The target is an SRPBCC family protein.

Target sequence: MTAAGAKAFQYDLEHFFPSADRQKVWDLFVDHEAWTSSDILPGAISVLEPGAGHPQDLGAVRRVVSGRLSITEDVIGFRAPEYFGYATRDGSLPVNDFGGELFLEQRADGLLARHQGGFNPKYVGTGRVLRLLLARAQRSAFRGLGKAYAARYGV

Starting minibinder sequence: MTVRELYNEGKEKNRKYGNPDEYDEIELALEEILEDGETDVEEDDEETEEEVKEAAKELFRGIIAHIEQ

This is the structural model for those sequences.
């Protein structure tokens, strides 16, 4: 059931938010309106089909747009404030089965985010370089989230 | 060859030889790869500008090879 199952290529990324509170980072992460209105957070997120509770709860369908990038995702895991799972239906990325999981672990000195995922490349021979570029993009997105957190909460 | 030169080749080949069922999808992929390949690296990036450019070029080559099949 994990988004990162038997994929040809995987990534396993960590990002540390110094002095950050898990609930506050989570609230910002799942606040799709904050993402859409932000000059700091990368991309815009809209909820096409809401989940039963929270708009991005289990079963939700969301659209992520950043520049020319467009991705439609199913929310396949949601356990606030610590776990989010997604699987891509379609989009502009040259991949077939892109998906991932986010885990948030509160520590004494801040918050550790772990982002695991994978994909199958659409075109032969492109997987290794796609993994490099996608991992870079994911790291940049978490740096943006950290900046947005600081802007909102004054760290 | 440069990132831009491979992008231009990919667009030309897609336009001339591309499968109609894939034309728009490939066009979008080419545009996204160009954007990635021309993006400045940030201070905290683990990759160098050269590594990003070479990865973009390798993606273009893979897509061009797909079109030419």
């Amino acid at each position: 059931m994990t988004a990162a199952g038997a994929k040809a290529f995987q990534y396993d990324l960590e990002h540390f938010f110094p002095s950050a509170d898990r609930q506050k980072v989570w609230d910002l992460f799942v606040d799709h309106e904050a993402w859409t209105s932000s000059d700091i957070l990368p991309g815009a997120i809209s909820v096409l089909e809401p989940g039963a509770g929270h708009p991005q709860d289990l079963g939700a369908v969301r659209r992520v747009v950043s520049g020319r990038l467009s991705i439609t995702e199913d929310v396949i895991g949601f356990r606030a404030p610590e776990y989010f799972g997604y699987a891509t239906r379609d989009g502009s990325l040259p991949v077939n089965d892109f998906g991932g999981e986010l885990f948030l672990e509160q520590r004494a000195d801040g918050l550790l985010a772990r982002h695991q995922g994978g994909f199958n490349p659409k075109y032969v021979g492109t997987g290794r370089v796609l993994r490099l570029l996608l991992a870079r993009a994911q790291r940049s997105a978490f740096r943006g989230l950290g900046k947005a957190y600081a802007a909102r909460y004054g760290v | 060859m440069t990132v831009r030169e491979l992008y231009n080749e990919g667009k030309e080949k897609n336009r001339k030889y591309g499968n109609p069922d894939e034309y728009d999808e490939i066009e979008l992929a080419l545009e996204e790869i160009l954007e990635d390949g021309e993006t400045d690296v940030e201070e905290d990036d683990e990759e160098t500008e050269e590594e990003v450019k070479e990865a973009a070029k390798e993606l273009f080559r893979g897509i061009i090879a797909h079109i030419e099949q």

Every structure and binding outcome described here was computed, and none was measured.

The first variant carried D36V, in helix 2 of the binder, where the aspartate only grazed target L133. According to the prediction, it bound better than the starting design and became the current lead. V36 packed against L133, suggesting that a nonpolar side chain suited this leucine better than a carboxylate did. Elsewhere, binder E32 gained contact with target L93, while binder E58 lost its salt bridge to target R128.

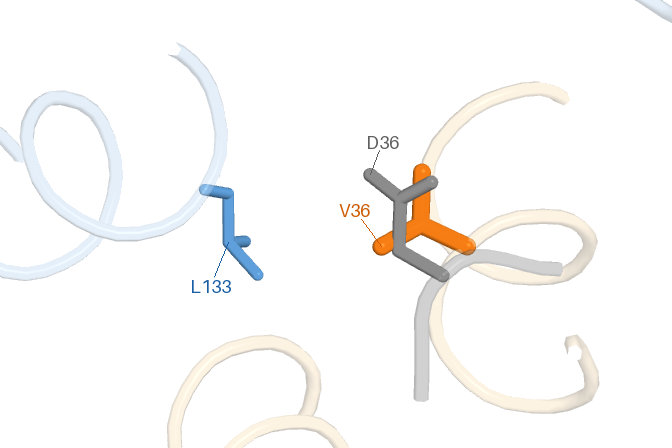
D36V beside target L133, with the old side chain in gray, the new one in orange and the target in blue. Only one of the repeated predictions is pictured each time, with dashes for its possible hydrogen bonds; the text goes by what most predictions agree on, which may be fewer bonds.

E35D/E47I changed two binder glutamates. E35, in helix 2, had touched target G67 and R68 and hydrogen-bonded to the R68 backbone, while loop residue E47 had lain against target L132 and R136 and paired with R139. Engagement with the target likely fell sharply. No reliable bound arrangement emerged, and neither mutation could be blamed individually.

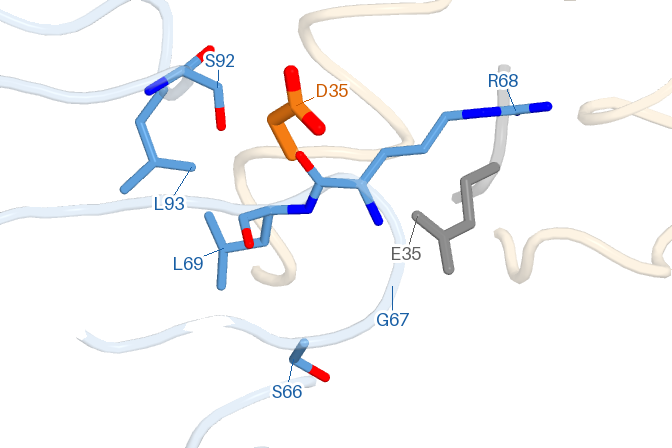
E35D, with the variant laid onto the earlier pose, near target S66 to L69, S92 and L93.

E35K changed only the glutamate beside target G67 and R68. Placed in the current lead, it shifted predicted binding very unfavorably. The complex could not be modelled with confidence, but a positive lysine may have been repelled by R68.

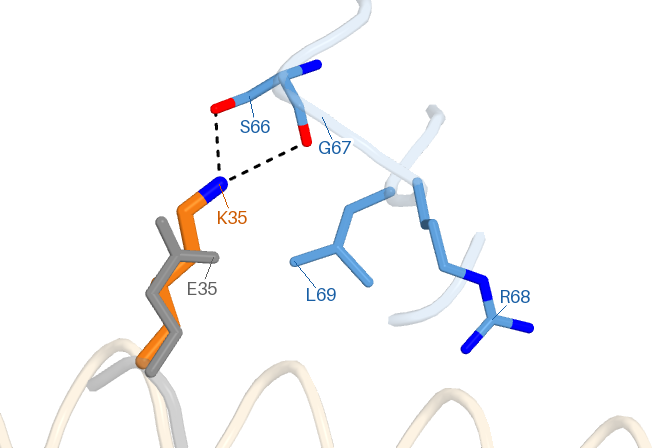
E35K beside target S66, G67, R68 and L69.

I63V shortened a helix 3 side chain that rested on target Y123. The result was a probable impairment of binding. Valine still reached Y123, so the contacts alone did not explain the loss, though one less carbon may have loosened the fit.

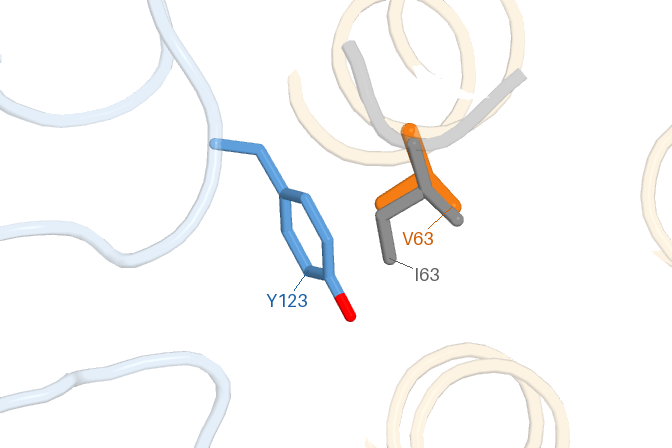
I63V beside target Y123.

E46L replaced a binder loop glutamate that lay against target R139 and formed a salt bridge with it. This was likely a far poorer binder than the current lead. Its placement on the target was uncertain, plausibly because leucine could not pair with the arginine's charge.

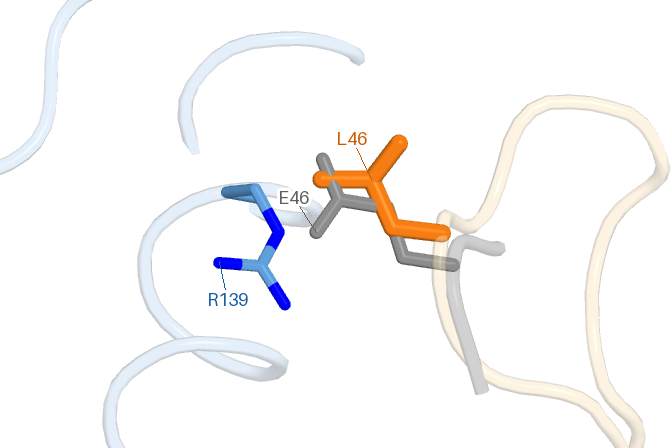
E46L beside target R139.

V41E put an acid in the same loop, where valine had made only glancing contact with target R136. The prediction had it binding far worse than the current lead, with no dependable complex. A nearby arginine was evidently not enough to favor glutamate, which may have disturbed an already very acidic loop.

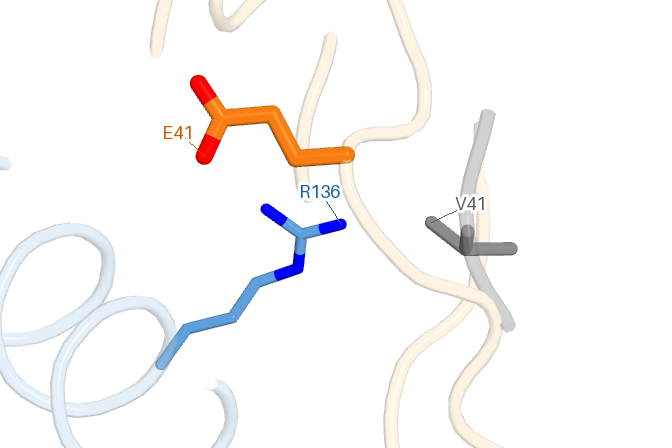
V41E near target R136, with the variant laid onto the earlier pose.

H66I replaced the helix 3 histidine that leaned on target Y123. The variant's hold on the target likely faded greatly. No convincing pose was found; perhaps branched isoleucine could not reproduce the fit of a small, polar ring against the tyrosine.

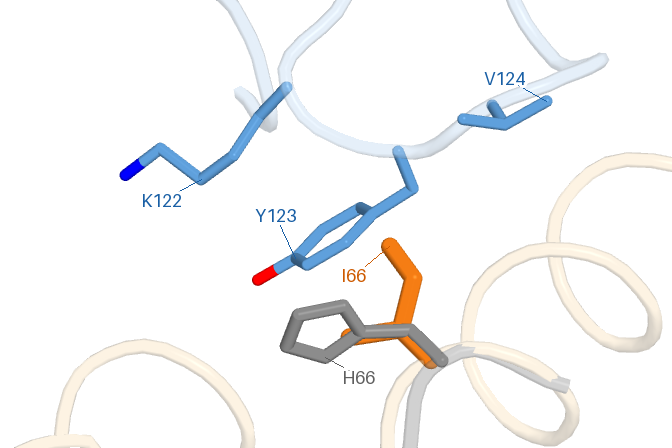
H66I near target K122, Y123 and V124, with the variant laid onto the earlier pose.

E46R reversed the charge of the binder loop residue paired with target R139. It moved predicted binding strongly in the unfavorable direction and left the complex unresolved. Together with E46L, this suggested that the negative charge mattered here.

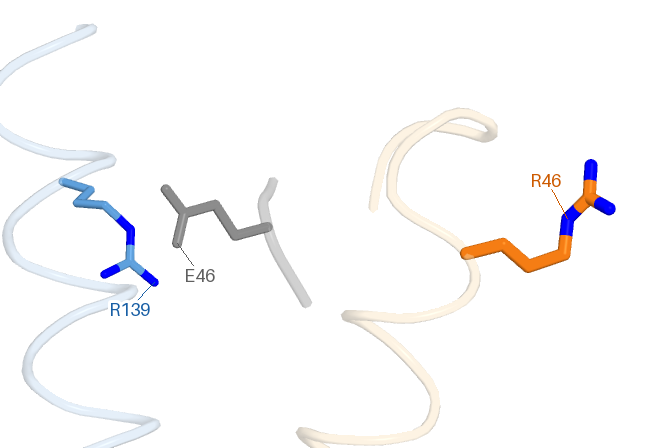
E46R near target R139, with the variant laid onto the earlier pose.

E42Y removed another loop acid, one that formed a salt bridge with target R143. The probable effect was a severe impairment. The binder could not be placed reliably, and the loss of the charge pair was a reasonable explanation. The current lead still carried only D36V.

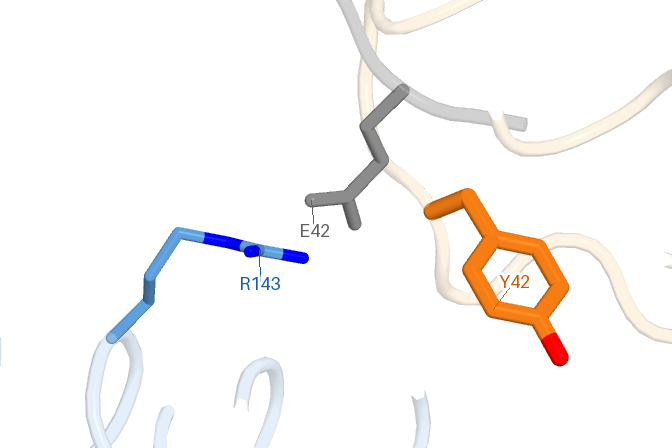
E42Y beside target R143.

E32L altered a helix 2 glutamate that touched target L69, S92 and L93, with hydrogen bonds to S92 and the L93 backbone. The variant was likely a far better binder, and D36V/E32L became the current lead. L32 packed against target R68, L69, S92 and L93. Placing a nonpolar group beside two leucines, with no carboxylate to strip of water, probably outweighed the lost hydrogen bonds.

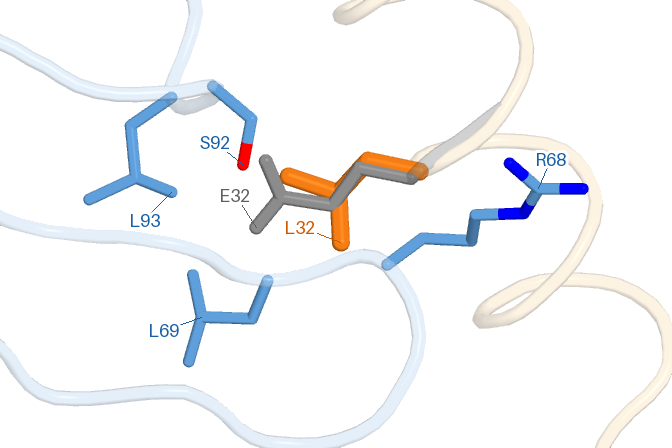
E32L among target R68, L69, S92 and L93.

D45E lengthened a binder loop acid that rested on target R136 and formed salt bridges with R136 and R143. By prediction, it bound about as well as the current lead, and it was not kept. E45 preserved both bridges, which may explain the tolerance, although its packing on R136 disappeared and binder E42 and D44 lost their contacts with target R143.

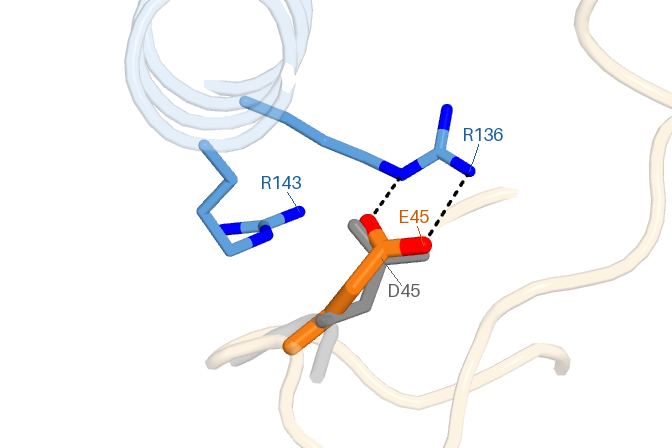
D45E beside target R136 and R143.

L59R changed a helix 3 leucine nestled against target T126, V129 and L130. Engagement likely weakened drastically, and no trustworthy pose emerged. A long, charged side chain was probably hard to accommodate against this largely nonpolar stretch of target helix.

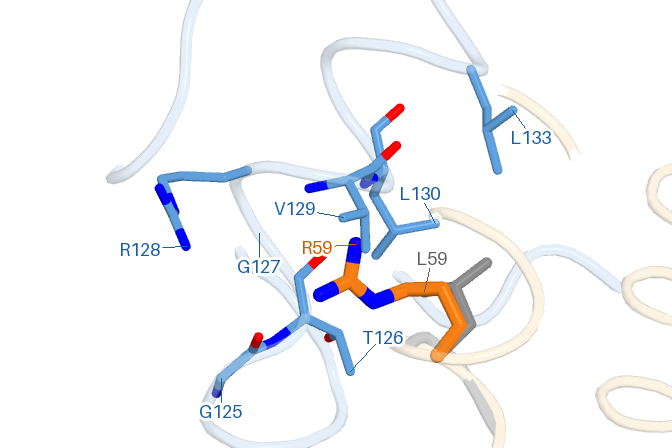
L59R near target G125 to L130 and L133, with the variant laid onto the earlier pose.

E47D shortened the loop glutamate that touched target L132 and R136 and paired with R139. In the current lead, it shifted modelled binding sharply for the worse. D47 kept the salt bridge but lost both packing contacts, suggesting that reach mattered beyond charge alone. Binder L32 also came away from target S92, and binder A55 from target V129.

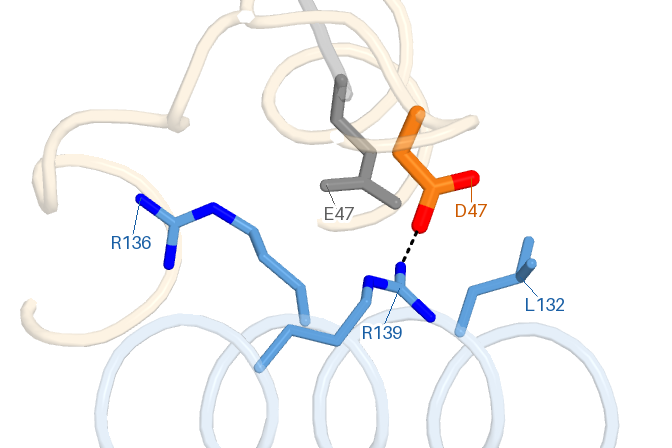
E47D near target L132, R136 and R139.

A56L enlarged a helix 3 alanine that just brushed target L133. A large impairment of binding was the probable result. L56 made only marginal contact with target V129, while binder V36 lost target L133 and binder L32 lost target S92. Although binder E42 gained packing on target R143, the added bulk seemed to unsettle the contacts of helix 2.

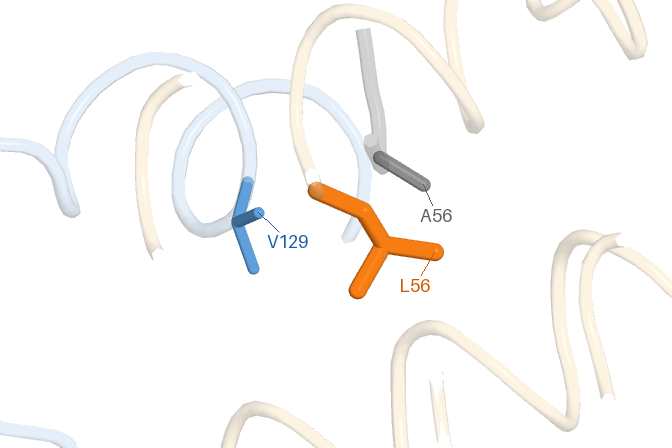
A56L near target V129, with the old binder laid onto the new pose.

H66Y offered a larger ring in place of the binder histidine on target Y123. This was likely a much poorer binder than the current lead, and its bound position was unclear. Since neither isoleucine nor tyrosine could substitute, histidine's particular size and polarity may have mattered.

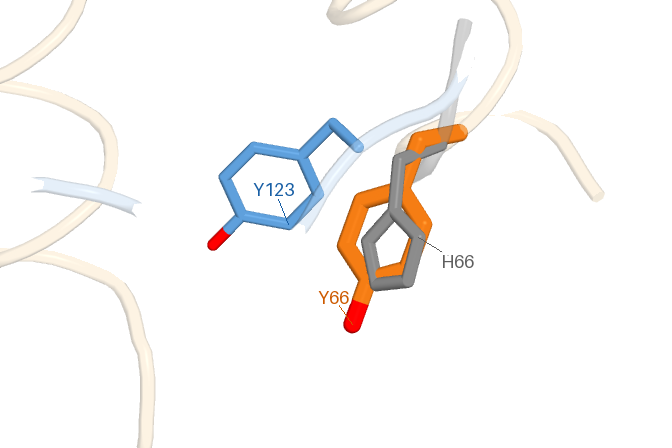
H66Y beside target Y123.

D45E/L59G changed both the loop aspartate paired with target R136 and R143 and the helix 3 leucine on target T126, V129 and L130. According to the prediction, it bound better than the current lead, and both mutations were kept. The binder shifted on the target: G59 made a backbone-to-backbone hydrogen bond with target G125, and E45 paired with target R136 and R139. Binder E25 gained contact with target P94 and a hydrogen bond to Y123. Binder L32 left target S92 and L93 for L133, and binder E31 lost its packing on target R68 but kept the salt bridge. Because D45E alone had been neutral, the glycine probably enabled the gain by allowing a closer backbone approach, although L59G was never tried by itself.

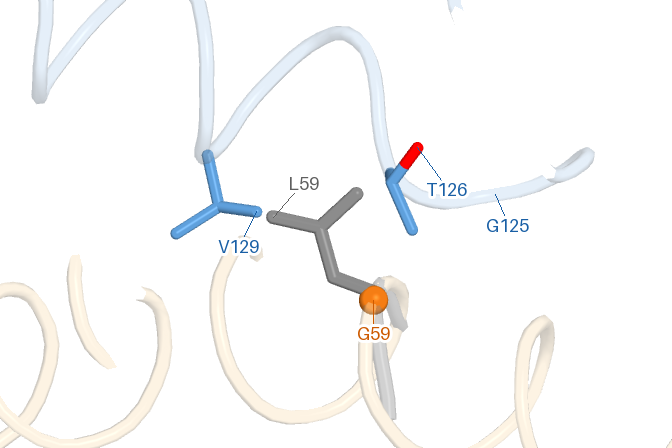
L59G near target G125, T126 and V129, with the old binder laid onto the new pose.

The best design overall was E32L/D36V/D45E/L59G, with a confidently modelled interface and far better predicted binding than the start.

Final sequence: MTVRELYNEGKEKNRKYGNPDEYDEIELALELILEVGETDVEEDEEETEEEVKEAAKEGFRGIIAHIEQ

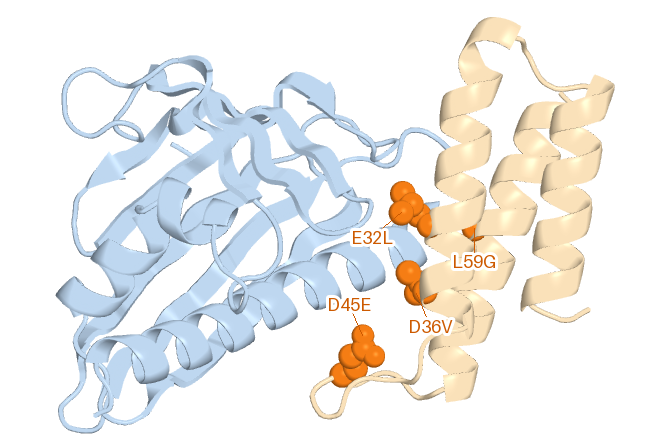
The final complex, with the target in pale blue, the binder in pale orange and side chains that differ from the start as orange spheres.

For this target, the predictions favored a nonpolar face on binder helix 2. In the final pose, L32, I33 and V36 together covered target V129, L132 and L133, supported by V52 and A55 of binder helix 3. Further along that helix, they favored isoleucine at 63 and histidine at 66, both against target Y123. Position 56 did better as alanine than as leucine, and position 59 did best as glycine, in the company of E45.

Around this core, the predictions favored acids facing the target's basic residues: binder E25 with target K122, E31 with R68, E58 with R128, and the loop's E42, D44 and E45 with the cluster of R136, R139 and R143. They also favored keeping binder E35, E46 and E47, although these were varied only before the pose shifted. They disfavored removing or reversing the loop's charges, adding an acid at 41, shortening 47 or 63, enlarging 56, replacing H66, and placing a positive side chain at 35 or 59.